Redesigning a minibinder against a bacterial cofactor biosynthesis protein

The target is a bacterial dinitrogenase iron-molybdenum cofactor biosynthesis domain-containing protein, or possibly one domain of it.

Target sequence: MKICVSAMGGSMEARVSERFGRAPYFVIVDSDDMGFVPVLNGAVSMQGGAGPEAVRQAAEHGAKVVLTGELGGNAKTAVEAAGITGVTGVSGAKTVREAVEEFLAKK

Starting binder, 78 residues: SLEEKKKLFKKVMEKFLKLFKEKQKKNKNKKVVEEFGTELIKIMVGLAEDLGLKDSPENKEFQARMGELWIEFLEKNQ

The predicted pose of the binder on its target:
């Protein structure tokens, strides 16, 4: 399955970005082989609606799960409407790899 | 050597940052610029891995500077 992680860089070794809609990158991880695709976040500088637009980008890339520190209220509504599982509370001290591995270990 | 690998990475990094800046000047389509930037990032992340630098300050610097250029592009073209 595809997992979207908000990130400070475009690799598995990048730190998680704790703010979903304002993250400079998303890293789209395929849990089957741990392959990944970096994405430059088109919503990062929006005056409003960054959260929902970030969710739309995650959905466009086939994500079924979002890993991030926090979701704003509008982003939370958007992930629910898109059928995406939003996982919050991920520390910015963790790498993308660590966040994904921890999520999968809980499954 | 490790220092030669870091020097090579930084040299390619500066060229790629320049290419991204030039792309932003020549094309204002956000999707086209985003996809070009994504391909540059994929290449440099692969190079970092090949050189043993994937968890290096040099690789992190590249990604931060690419992100800054991207944000500047979005701000100037909204």
């Amino acid at each position: 399955m595809k997992i979207c992680v908000s990130a400070m860089g475009g690799s598995m070794e990048a730190r998680v970005s704790e703010r979903f809609g304002r993250a400079p990158y998303f890293v789209i991880v395929d849990s089957d082989d741990m392959g990944f695709v970096p994405v430059l976040n088109g919503a990062v500088s929006m005056q409003g609606g960054a959260g929902p637009e970030a969710v739309r980008q995650a959905a466009e890339h086939g994500a079924k799960v979002v890993l991030t520190g926090e979701l704003g209220g509008n982003a939370k509504t958007a992930v629910e409407a898109a059928g995406i599982t939003g996982v919050t509370g991920v520390s910015g001290a963790k790498t993308v790899r660590e966040a994904v591995e921890e999520f999968l270990a809980k499954k | 050597s490790l220092e030669e690998k870091k020097k090579l990475f930084k040299k390619v990094m500066e060229k790629f940052l320049k290419l991204f800046k030039e792309k932003q000047k020549k094309n204002k389509n956000k999707k086209v610029v985003e996809e070009f930037g994504t391909e540059l990032i994929k290449i440099m992340v692969g190079l970092a891995e090949d050189l043993g630098l994937k968890d290096s300050p040099e690789n992190k610097e590249f990604q931060a500077r690419m992100g800054e250029l991207w944000i500047e592009f979005l701000e100037k073209n909204q």

The site centres on the target's strand residues Y25 and F36 to L40, bordered by loops that carry G9, G10, S11 and E13, and N41 to S45. The binder starts with I41, K42 and V45 of its second helix against the strands, while Q63, W70, I71 and L74 of its third helix reach the loops. All structures and binding outcomes here are computed predictions, and none has been measured.

Q: If D55->G goes into the binder, is the complex more or less stable?

A: Less stable, the prediction says. Binder loop residue 55 only grazes target E13, before and after. A new salt bridge from binder K31 to target E60 does not make up the loss, which the contacts leave unexplained. Glycine may loosen the loop. The starting design remains the running best.

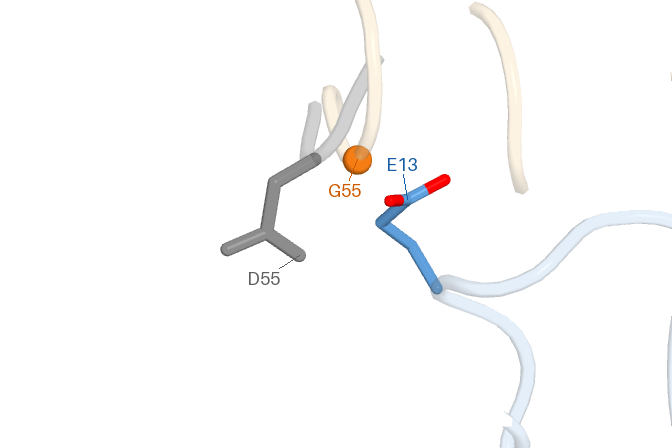
D55->G beside target E13, with the old side chain gray, the new one orange and target residues blue. Here and below, any dashes link polar atoms that lie close in one sampled model; the text goes by what most predictions agree on, which may be fewer bonds.

Q: Tell me if L74->H compromises binding.

A: Yes, predicted binding suffers badly. L74, in the binder's third helix, rests on target G42 and S45, whereas the mutant cannot be placed reliably. A polar ring may suit this loop less well than leucine does.

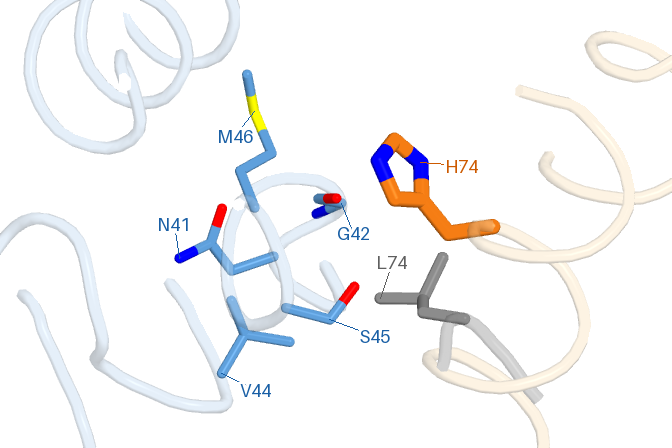
L74->H with target G42, V44 and S45.

Q: Consider K54->Y/Q63->Y. Does it raise, lower or preserve binding?

A: It lowers predicted binding sharply. Binder loop residue K54 lies against target E13, and Q63 fits against target G9 and G10, hydrogen bonding to the G10 backbone. The mutant has no dependable bound arrangement. A ring at 63 may crowd that loop, but either change could be responsible.

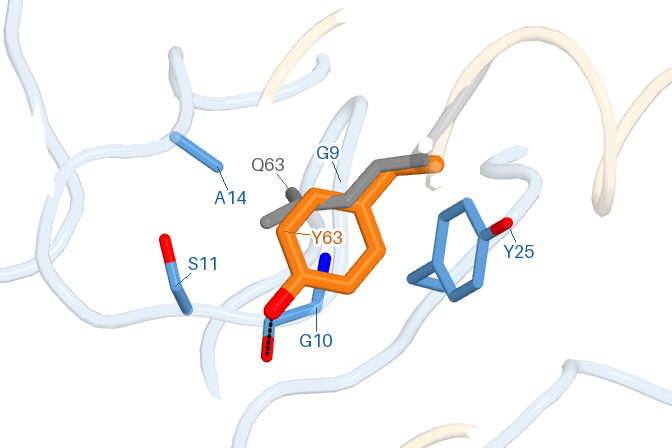
Q63->Y with target G9, G10 and Y25.

Q: Should I expect I41->M/I71->V to boost binding?

A: No, expect a steep decline. Binder I41 sits among target Y25, P38 and L40, and I71 meets target V44. Both replacements are hydrophobic, yet the mutant's placement becomes uncertain. Side-chain shape probably matters at one or both positions.

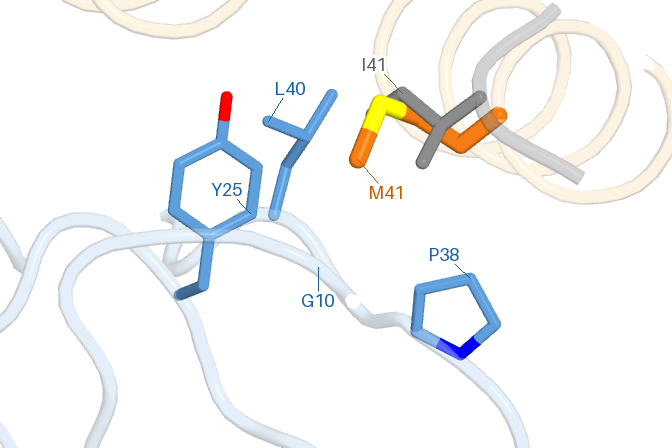
I41->M with target Y25, P38 and L40.

Q: With E72->D/L74->E in the binder, is the complex more or less stable?

A: Much less stable, as modelled. Position 72 makes no lasting target contact with either residue. E74 hydrogen bonds to target S45 and the V44 and S45 backbones, but leucine's packing on G42 goes, as does binder V45's contact with target S11. The new bonds may not repay the cost of taking a carboxylate out of water, though an effect of D72 on the helix cannot be excluded.

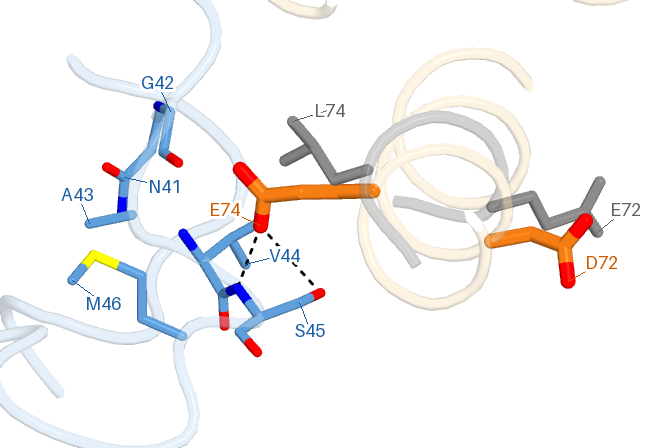
E72->D/L74->E with the target loop from N41 to M46.

Q: Tell me whether F20->V compromises binding.

A: Yes, computed binding weakens. F20, in the binder's first helix, brushes target L40, and valine loses even that, although binder W70 gains contact with target G42. The large ring may chiefly support the binder's own fold.

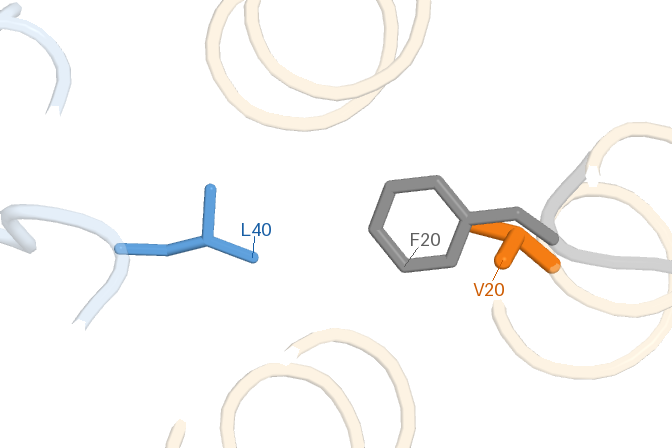
F20->V with target L40.

Q: Consider I41->R/L74->R. Is binding raised, lowered or preserved?

A: Greatly lowered, by prediction. Long, charged side chains replace the hydrophobic ones that meet target Y25, P38 and L40 and the loop at G42 and S45. No trustworthy complex emerges. Burying charge is a plausible cost at either position.

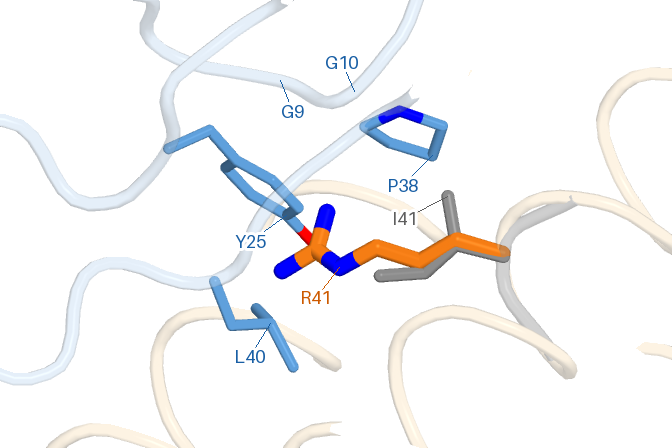
I41->R laid onto the earlier design's pose, with target Y25, P38 and L40.

Q: Should I expect a boost from G67->Q?

A: No, expect a decline. G67, in the binder's third helix, scarcely reaches target Y25. Glutamine meets target P24, and other contacts appear, including the K31 salt bridge, but binder I71 leaves target V44. The long side chain may shift how the helix sits.

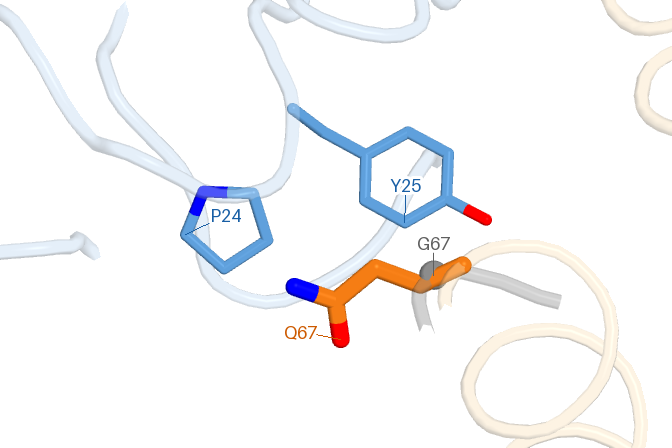
G67->Q with target P24 and Y25.

Q: If K42->R goes in, does the complex become more or less stable?

A: It is predicted to become less stable. Lysine and arginine at this second-helix position both lie against target P38 and carry the same charge, so the contacts do not explain the difference.

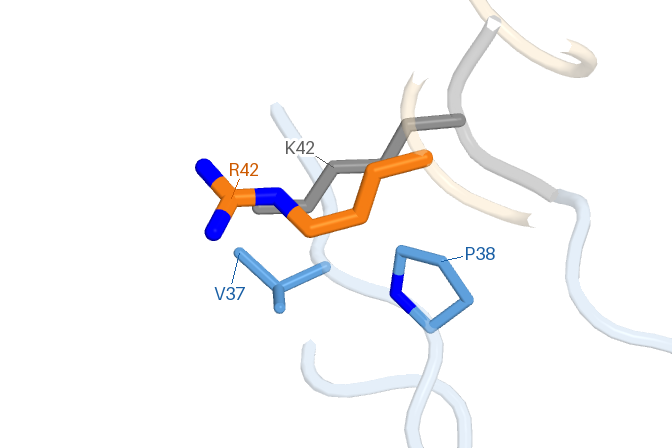
K42->R with target V37 and P38.

Q: Tell me if E34->M compromises binding.

A: No, predicted binding is about the same. Binder E34, in the second helix, skims target V39 and L40. Methionine settles against L40, and binder T38 gains a hydrogen bond to the L40 backbone, while binder V45 loses target S11. These effects may cancel, and the change is not kept.

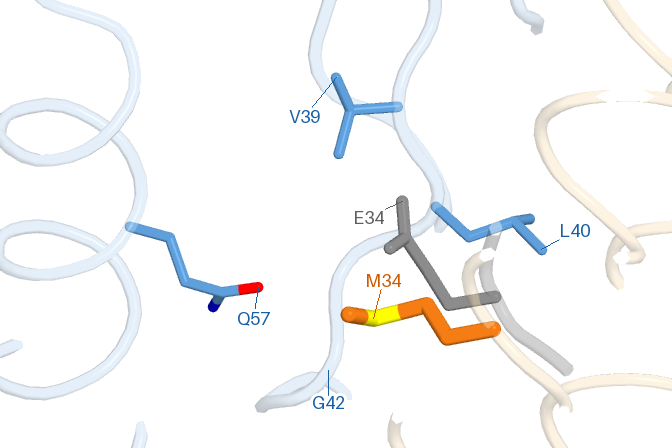
E34->M with target V39, L40, G42 and Q57.

Q: Consider I41->F/Q63->F. Does it raise, lower or preserve binding?

A: It lowers modelled binding severely, leaving the binder's position unresolved. Phenylalanine may be too bulky for isoleucine's place among target Y25, P38 and L40, and it cannot make glutamine's side-chain hydrogen bond to target G10. The two effects cannot be separated here.

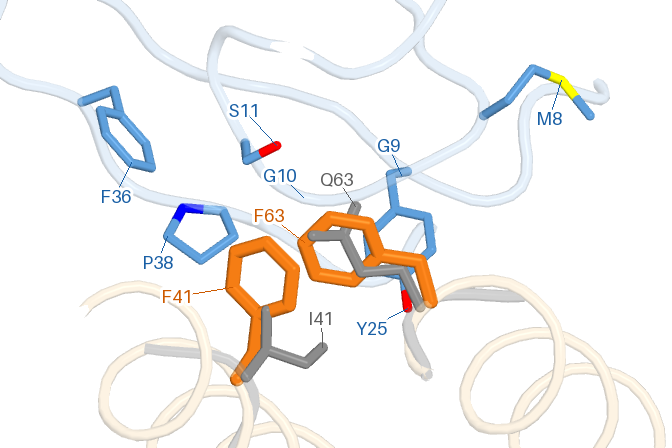
I41->F/Q63->F laid onto the earlier design's pose, with target G9, G10, Y25 and P38.

Q: Should I expect T38->Y/W70->V to boost binding?

A: No, expect a large drop. Binder T38 lightly touches target P38 to L40, while W70 covers target L40 and N41 and hydrogen bonds to the N41 backbone. The mutant finds no convincing fit. Valine lacks tryptophan's broad surface and ring NH, and tyrosine may add crowding at the strand.

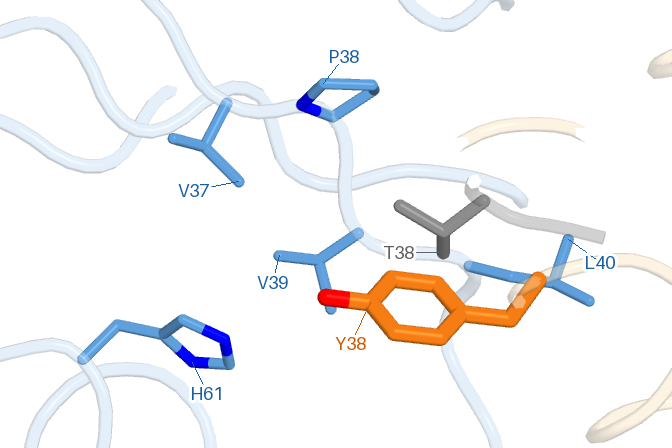
T38->Y with target V37 to L40 and H61.

Q: If the binder takes G37->M, is the complex more or less stable?

A: Far less stable in the prediction. G37, in the second helix, just reaches target L40, and with methionine there the binder has no reliable placement. There is probably too little room for a long side chain.

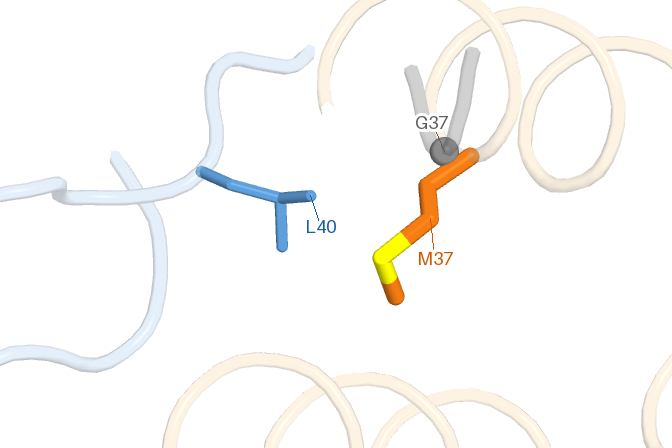
G37->M with target L40.

Q: Tell me if T38->E/G67->A compromises binding.

A: It doesn't; it greatly strengthens predicted binding. Where threonine made glancing contact, E38 lies along target V39 and L40 and hydrogen bonds to the L40 backbone, a natural partner for a carboxylate. A67 sets a methyl group against target Y25 and may also steady the helix. Binder Q63 gains packing on Y25 too, and K31 pairs with target E60, although that bridge also appears in poorer mutants. Neither change can take sole credit, and both carry forward into the new running best.

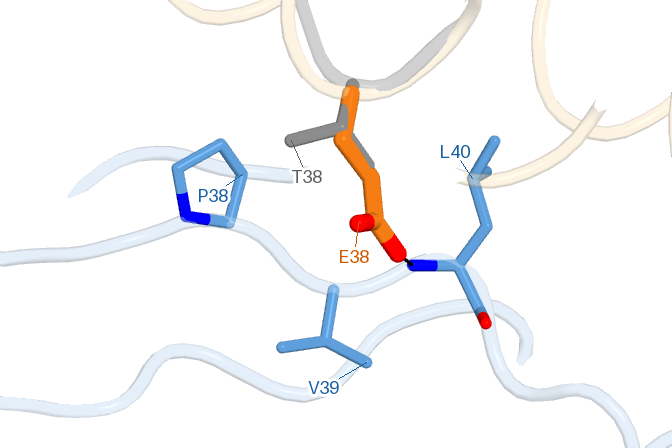
T38->E with target P38, V39 and L40.

Q: Consider E38->Q/I41->W. Is binding raised, lowered or preserved?

A: Predicted binding falls far below the running best. The changes alter both E38's contact with target V39 and L40 and I41's seat among Y25, P38 and L40, and no clear bound arrangement remains. Tryptophan may overfill that seat, though losing the charge at 38 could contribute.

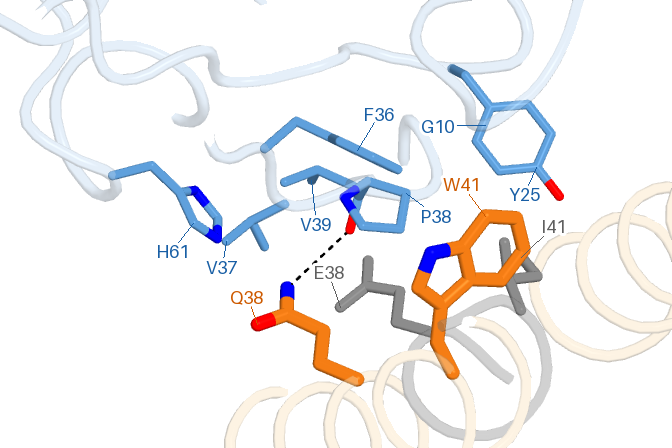
E38->Q/I41->W with target Y25 and F36 to V39.

Q: Should I expect Q63->D to boost binding?

A: Yes, a boost is predicted. Aspartate keeps the contact with target G9 and the hydrogen bond from its own backbone to Y25, but gives up the bond to G10 and packing on G10 and Y25. Binder A67 gains target P24 and W70 gains packing on target N41, while V45 loses target S11. The shorter side chain may let the third helix settle better. This mutant becomes the running best.

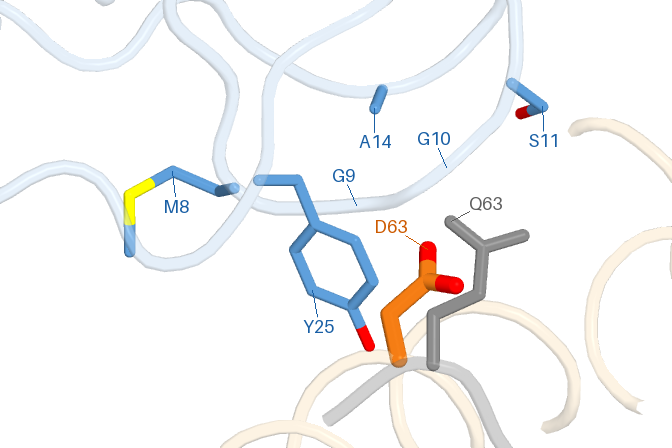
Q63->D with target G9, G10, S11 and Y25.

The best design overall carries T38->E/Q63->D/G67->A and is predicted to bind far better than the start, with a confidently modelled interface.

Final sequence: SLEEKKKLFKKVMEKFLKLFKEKQKKNKNKKVVEEFGEELIKIMVGLAEDLGLKDSPENKEFDARMAELWIEFLEKNQ

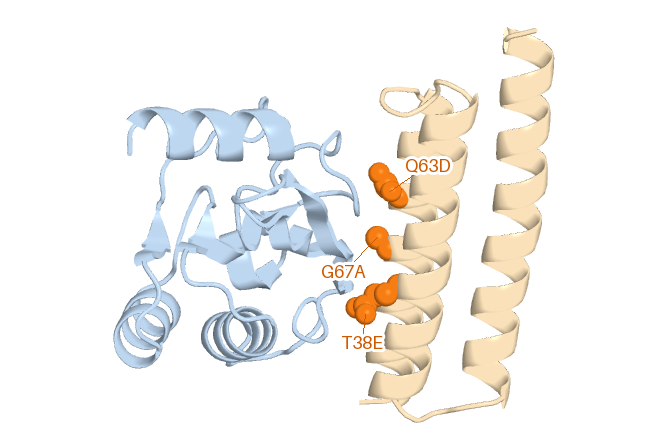
The whole final complex, with the target pale blue, the binder pale orange and side chains that differ from the start as orange spheres.

The predictions favor a binder that fits closely around target Y25 and the strand from P38 to L40. On the binder's second helix, that means isoleucine at 41, glutamate at 38 to reach the L40 backbone, glycine at 37 and lysine at 42. On the third, they favor short aspartate at 63 beside target G9, small alanine at 67 against P24 and Y25, and hydrophobic W70, I71 and L74 along target L40 to V44. The evidence for E38, I41, A67, W70 and I71 comes from paired changes, so their individual roles are less certain.

The predictions argue against long side chains at binder positions 37 and 67, polar or charged ones at 74, shrinking F20 and putting glycine at 55. Every pair that replaces I41 or puts an aromatic ring at 63 also fares much worse. Extra hydrogen bonds or salt bridges do not by themselves ensure better predicted binding, and the favored changes are modest ones that leave the central hydrophobic packing in place.